# Editing a minibinder against a DUF2513 domain-containing protein

The target is a DUF2513 domain-containing protein from Burkholderiaceae.

Target sequence: MPDAENIDRFNKIASETFAMLYSYFPQGCNFGPEDFDIPKDQFGGVTRDDAAFVFSTVKWLEEEGYLRTKGASLAGDFHGTVLTGKGLAVLKLVPDALANPAPLGEQIQAAVKSGSLAVAKTLLTTALDVGVKYTLARAGFPA

Starting binder sequence: MSEQEVRDAQEVIRRKIRRRFENKQVGLNYVKLIKRVGAEGAAYIFVSNDTDLPASKEVFERLKQAAKEELLEQVKILLQ

Every structure here, and every gain, loss or lack of change in binding, is computed rather than measured.

## Mutant 1: A9N

Problem: Does A9N, in the binder's first helix, strengthen binding to the target?

Solution: No, predicted binding stays about the same. A9 makes no consistent contact, whereas asparagine rests against target S73 and L74 and hydrogen-bonds to the L74 backbone. These contacts bring no clear benefit here, so the starting design remains the reference, the best design so far.

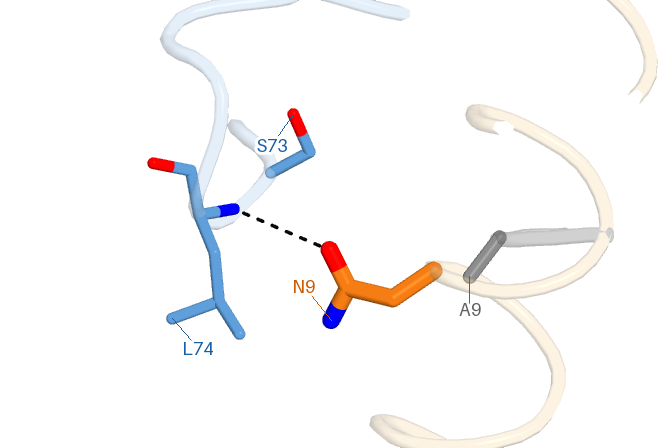
A9N, with the old side chain in gray, the new one in orange, and target S73 and L74 in blue. The close-ups each come from a single predicted structure, whose polar contacts are dashed; only those that persist from model to model count as bonds in the text.

## Mutant 2: R19H

Problem: Does R19H, also in the first helix, weaken binding?

Solution: Yes, it is predicted to. R19 forms a salt bridge with target D35, and with histidine the binder has no reliably modelled position on the target. Shorter and mostly uncharged, histidine probably cannot maintain that pairing. The reference keeps R19.

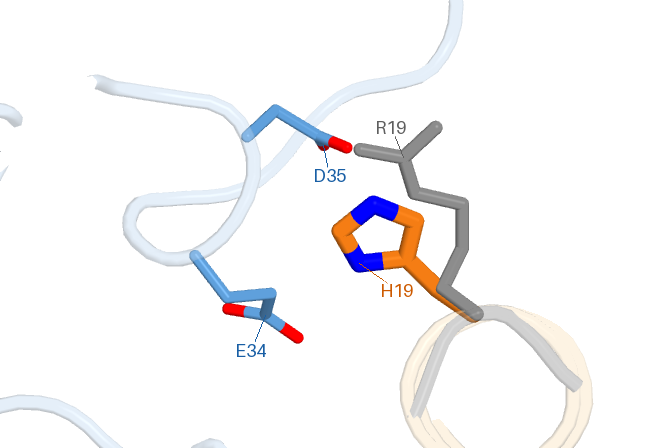
R19H beside target E34 and D35.

## Mutant 3: Y30Q

Problem: Does Y30Q, in the binder's second helix, compromise recognition of the target?

Solution: Yes, predicted recognition is severely compromised. Y30 lies against F43 in a target loop, and the glutamine mutant yields no trustworthy bound structure. A flexible polar amide is likely a poor substitute for an aromatic ring next to phenylalanine. The edit is dropped.

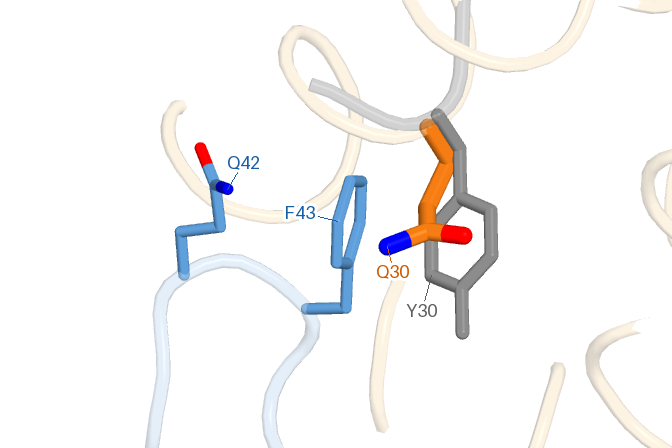
Y30Q overlaid on the reference pose, with target Q42 and F43.

## Mutant 4: D50V

Problem: Does D50V, in the binder's third helix, strengthen binding?

Solution: Yes, it strengthens predicted binding. Aspartate only grazes target A75 and D77, and valine has similarly light contact with target E34, L74, A75 and G76. Elsewhere, binder A9 and V12 settle against target L74 and A75 respectively, while binder R15 loses its contact with target N30 and gains a salt bridge to target D77.

Since valine itself touches so little, the benefit may come from removing a negative charge near an acidic patch. This mutant becomes the reference.

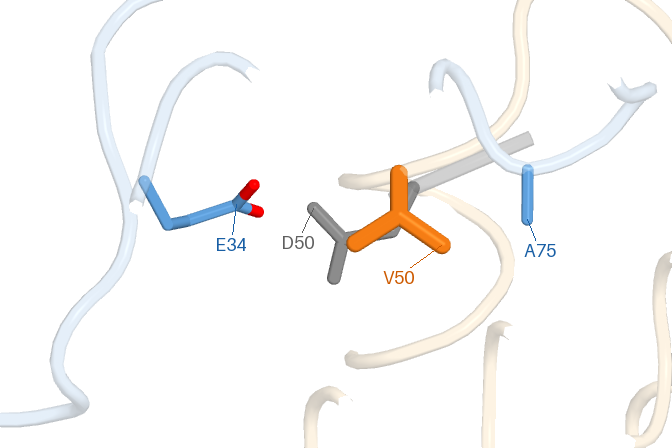
D50V with target E34 and A75.

## Mutant 5: T51L

Problem: Does T51L, in the binder loop after the third helix, weaken binding?

Solution: No, computed binding looks unaffected. Both residues hydrogen-bond to target R48 through their backbone, which may explain the tolerance. Leucine adds contact with target L74, and binder D52 gains a backbone hydrogen bond to the same residue, without a clear advantage. T51 stays.

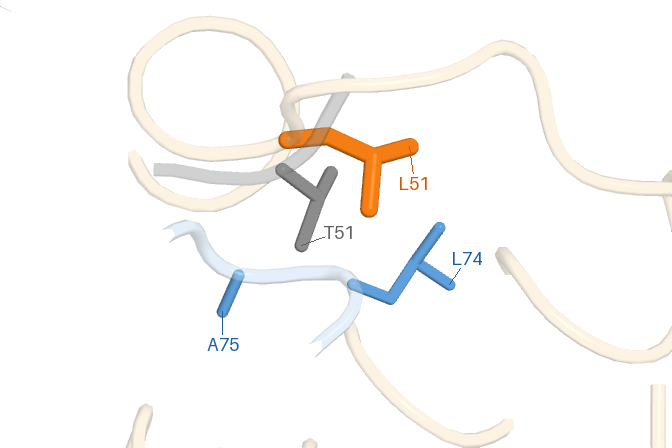
T51L near target L74 and A75.

## Mutant 6: Y30G

Problem: Does Y30G, in the second helix, compromise recognition?

Solution: Yes, modelled recognition suffers greatly. Glycine removes the side chain that meets target F43, and the binder can no longer be placed with confidence. Glycine may also destabilize the helix, but glutamine fares badly too, so loss of the ring is the likelier shared cause. Y30 is retained.

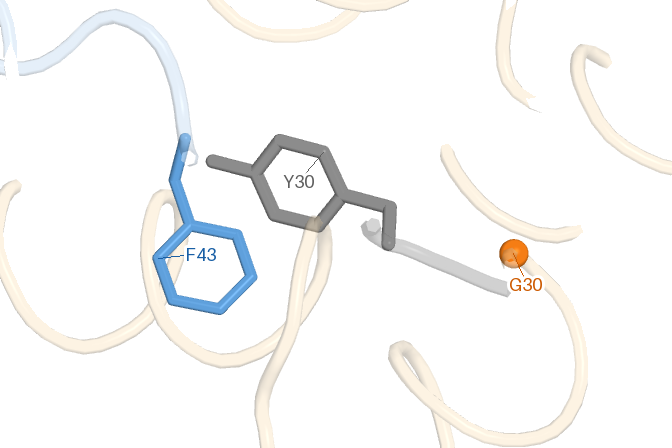
Y30G superimposed on the reference pose, with target F43.

## Mutant 7: R20Q

Problem: Does R20Q, in the first helix, strengthen binding?

Solution: No, predicted binding gets much weaker. R20 forms a salt bridge with target E34, hydrogen-bonds to the backbone of target F43 and leans on the neighboring G44. With glutamine, the bound arrangement is uncertain, plausibly because it lacks the charge and reach to link these sites. The edit is not kept.

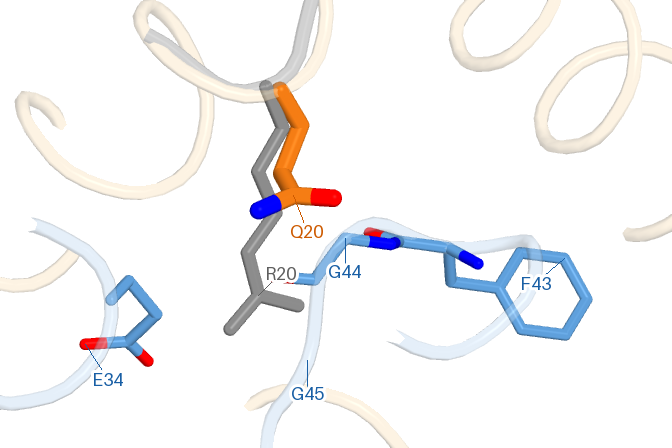
R20Q laid over the reference pose, with target E34, F43, G44 and G45.

## Mutant 8: K16R

Problem: Does K16R, in the first helix, weaken binding?

Solution: No, binding looks unaffected in the prediction. Lysine and arginine both lie against target E34 and form salt bridges with target E34 and D77. Arginine adds a hydrogen bond to the backbone of target A75, but the shared positive charge seems to matter more. The reference keeps K16.

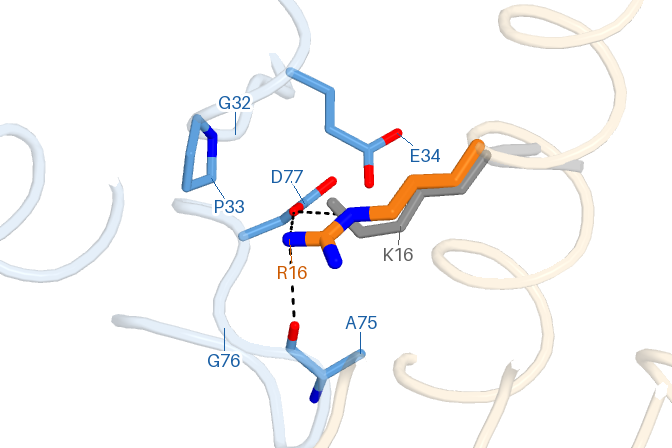
K16R among target residues including E34, A75 and D77.

## Mutant 9: D52V

Problem: Does D52V, in the loop after the third helix, compromise recognition?

Solution: No, predicted recognition improves. D52 forms a salt bridge with target R48. Valine gives this up, fits against target F55 and makes a backbone-to-backbone hydrogen bond with target L74. Binder L53 also comes into contact with target F55.

Nonpolar packing and backbone pairing appear to be worth more here than the charge pair. This mutant, carrying D50V and D52V, becomes the reference.

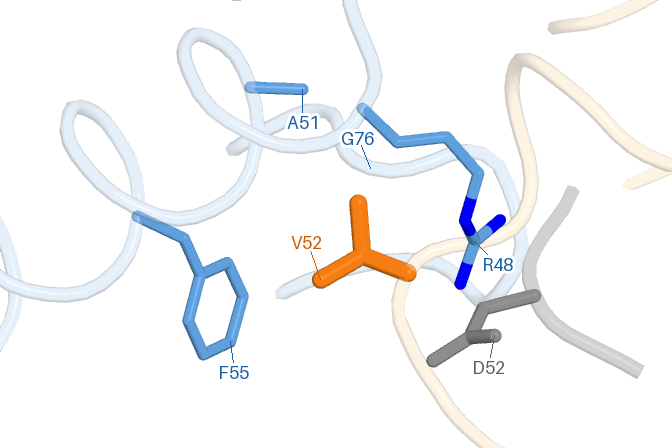
D52V with target R48, A51, F55 and G76.

## Mutant 10: N29H

Problem: Does N29H, in the second helix, strengthen binding?

Solution: No, computed binding falls sharply. N29 hydrogen-bonds to the backbone of target Q42 and sits against target F43, while histidine gives no dependable model of the complex. Its bulkier ring may be unable to reproduce the small amide's bonding geometry. N29 stays.

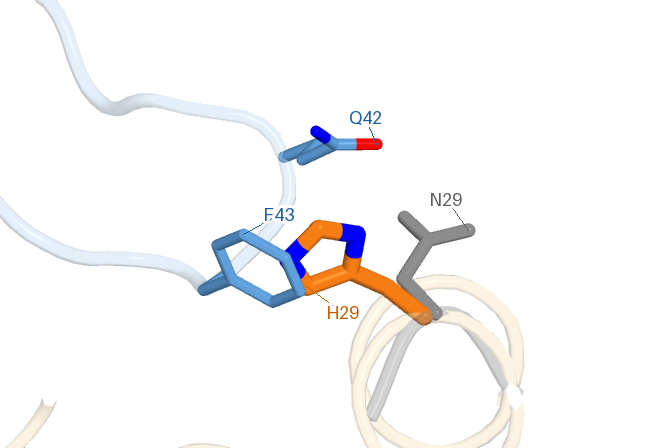
N29H overlaid on the reference pose, with target Q42 and F43.

## Mutant 11: R20L

Problem: Does R20L, in the first helix, weaken binding?

Solution: Yes, weaker binding is expected. Leucine preserves the contact with target G44 but cannot make arginine's salt bridge to target E34. Binder R15 also loses its bridge to target D77, and binder L53 its contact with target F55. Packing alone seems insufficient at position 20, and the edit is dropped.

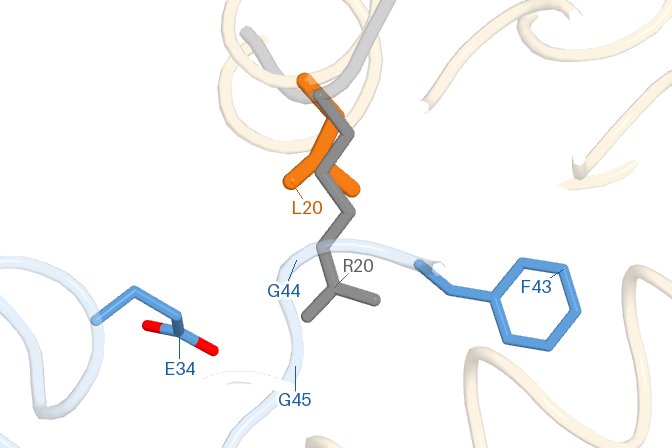
R20L beside target E34, F43, G44 and G45.

## Mutant 12: R20H

Problem: Does R20H, at the same helix position, compromise recognition?

Solution: Yes, predicted recognition is compromised. Histidine still touches target G44, but the salt bridge to target E34 disappears, as does the one between binder R15 and target D77. New contact between binder V50 and target A75 does not compensate. Together, glutamine, leucine and histidine suggest that this site needs a long, positively charged side chain. R20 remains.

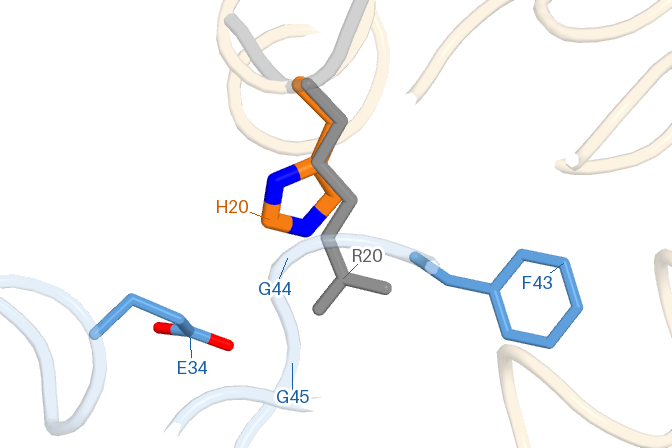
R20H with target E34, F43, G44 and G45.

## Mutant 13: T51M

Problem: Does T51M, in the loop after the third helix, strengthen binding?

Solution: No, modelled binding stays about the same. The backbone hydrogen bond to target R48 is lost, and methionine only brushes target L74 and A75. Binder V52 gains contact with target A51, while binder R15 loses its bridge to target D77. As with leucine, a larger nonpolar side chain seems to offer little, so T51 is kept.

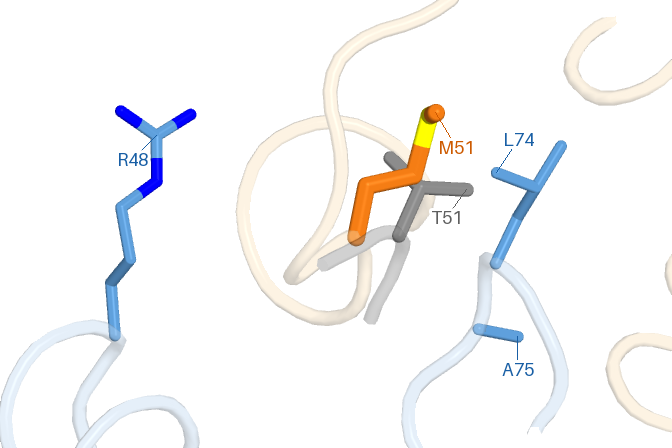
T51M near target R48, L74 and A75.

## Mutant 14: K16L

Problem: Does K16L, in the first helix, weaken binding?

Solution: Yes, in the prediction it does. K16 forms salt bridges with target E34 and D77 and touches target A75, whereas leucine hardly reaches E34. Binder V52 gains contact with target A51 but loses its backbone bond to target L74. Because arginine is tolerated here, the missing positive charge is the likely cause. K16 stays.

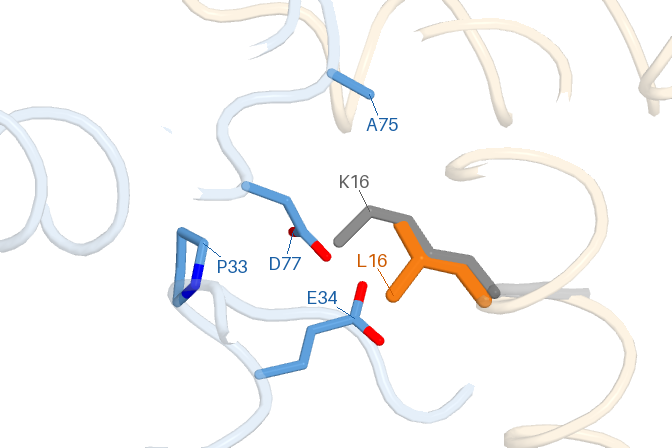
K16L with target P33, E34, A75 and D77.

## Mutant 15: I13M

Problem: Does I13M, in the first helix, compromise recognition?

Solution: No, computed recognition is essentially unaffected. Both side chains only skim target A75, suggesting a peripheral position. Binder V52 gains contact with target A51 and A75, and binder L53 pairs its backbone with that of target L74. Meanwhile, binder V12 parts from target A75, and binder T51 loses its bond to target R48. These shifts may offset one another, and the reference is unchanged.

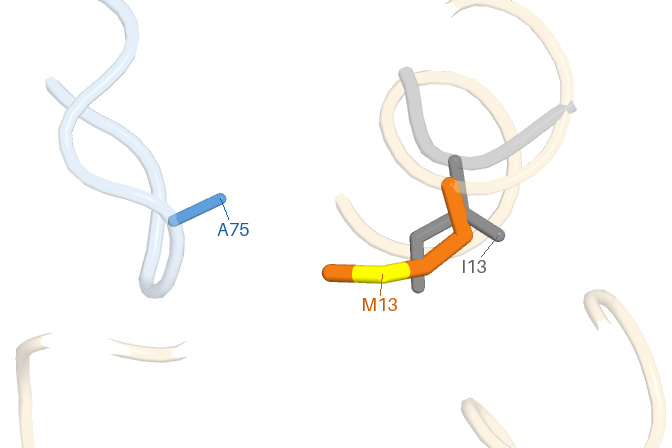
I13M beside target A75.

## Mutant 16: A9N

Problem: Does the first-helix edit A9N strengthen binding when D50V and D52V are present?

Solution: Yes, it strengthens predicted binding. Alanine has only glancing contact with target L74 and A75, while asparagine nestles against target S73 and L74 and hydrogen-bonds to the L74 backbone. Binder V12 shifts from target A75 to S73, and binder V50 and V52 gain contact with target A75 and A51 respectively.

Asparagine makes the same contacts in the first mutant without benefit, so they alone do not explain the gain. The valines may seat the binder so that these contacts count for more, though neither can be singled out. This mutant becomes the reference.

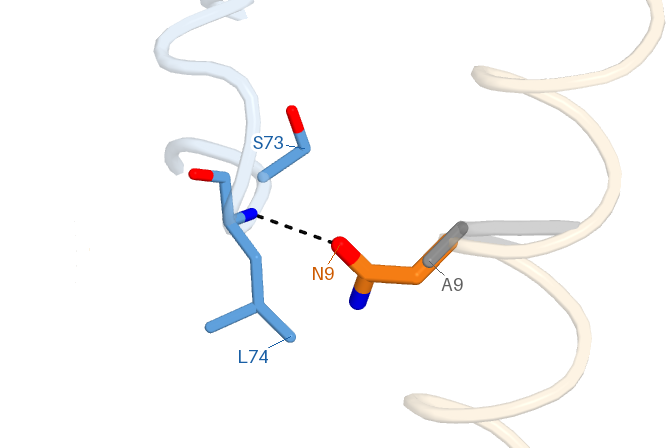
A9N with target S73 and L74.

## Mutant 17: K16R

Problem: Does K16R weaken binding now that N9 shares its helix?

Solution: No, predicted binding looks unaffected. Arginine keeps lysine's salt bridges to target E34 and D77, adds packing against target P33 and E34, and hydrogen-bonds to the backbone of target A75. Binder R20 gains a bond to the backbone of target F43, while binder V50 no longer rests on target A75. Charge again seems to be the main requirement, and K16 is retained.

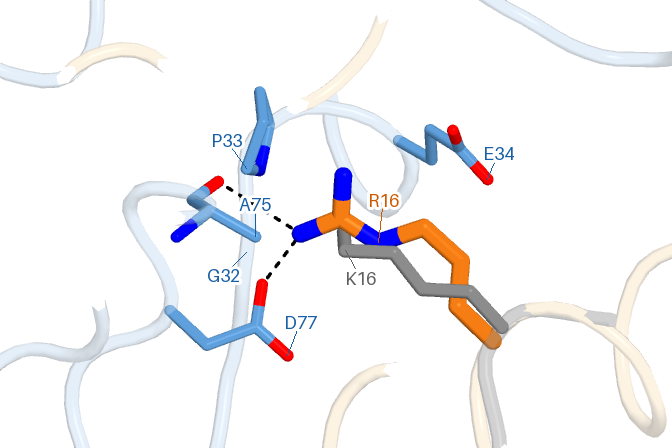
K16R among target G32, P33, E34, A75 and D77.

## The final design: A9N, D50V and D52V

The best design overall is mutant 16, which carries A9N, D50V and D52V. It is predicted to bind far better than the starting design, and its interface is modelled with confidence.

Final binder sequence: MSEQEVRDNQEVIRRKIRRRFENKQVGLNYVKLIKRVGAEGAAYIFVSNVTVLPASKEVFERLKQAAKEELLEQVKILLQ

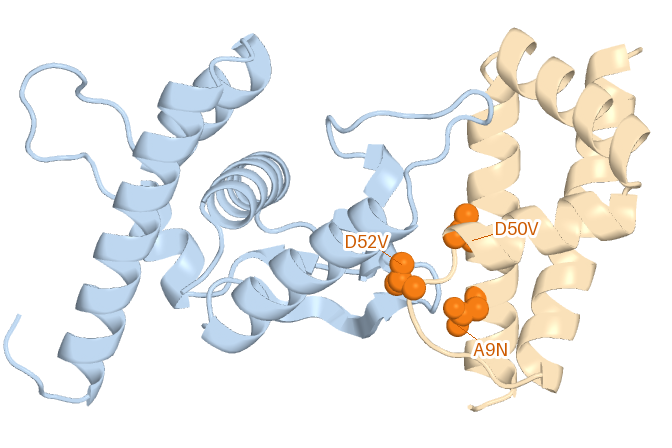
The final complex, with the target in pale blue, the binder in pale orange, and the A9N, D50V and D52V side chains as orange spheres.

## What this target wants from a binder

The predictions favor a positively charged first helix facing the target's E34, D35 and D77. Binder position 16 accepts lysine or arginine, and positions 19 and 20 do best with arginine among the residues tried. Binder R15 also pairs with this patch, though it is never edited. On the second helix, the predictions favor a small amide at 29 to bond with the backbone of target Q42, and an aromatic ring at 30 against target F43.

Near target F55, L74 and A75, they favor valine over aspartate at binder positions 50 and 52. With both in place, asparagine is preferred at binder position 9, where it bonds to the backbone of target L74. Binder positions 13 and 51 appear indifferent to the nonpolar replacements tried.

The changes to avoid, on these predictions, are removing the binder's positive charge at 16, 19 or 20, putting histidine at 29, losing the ring at 30, and placing aspartate at 50 or 52.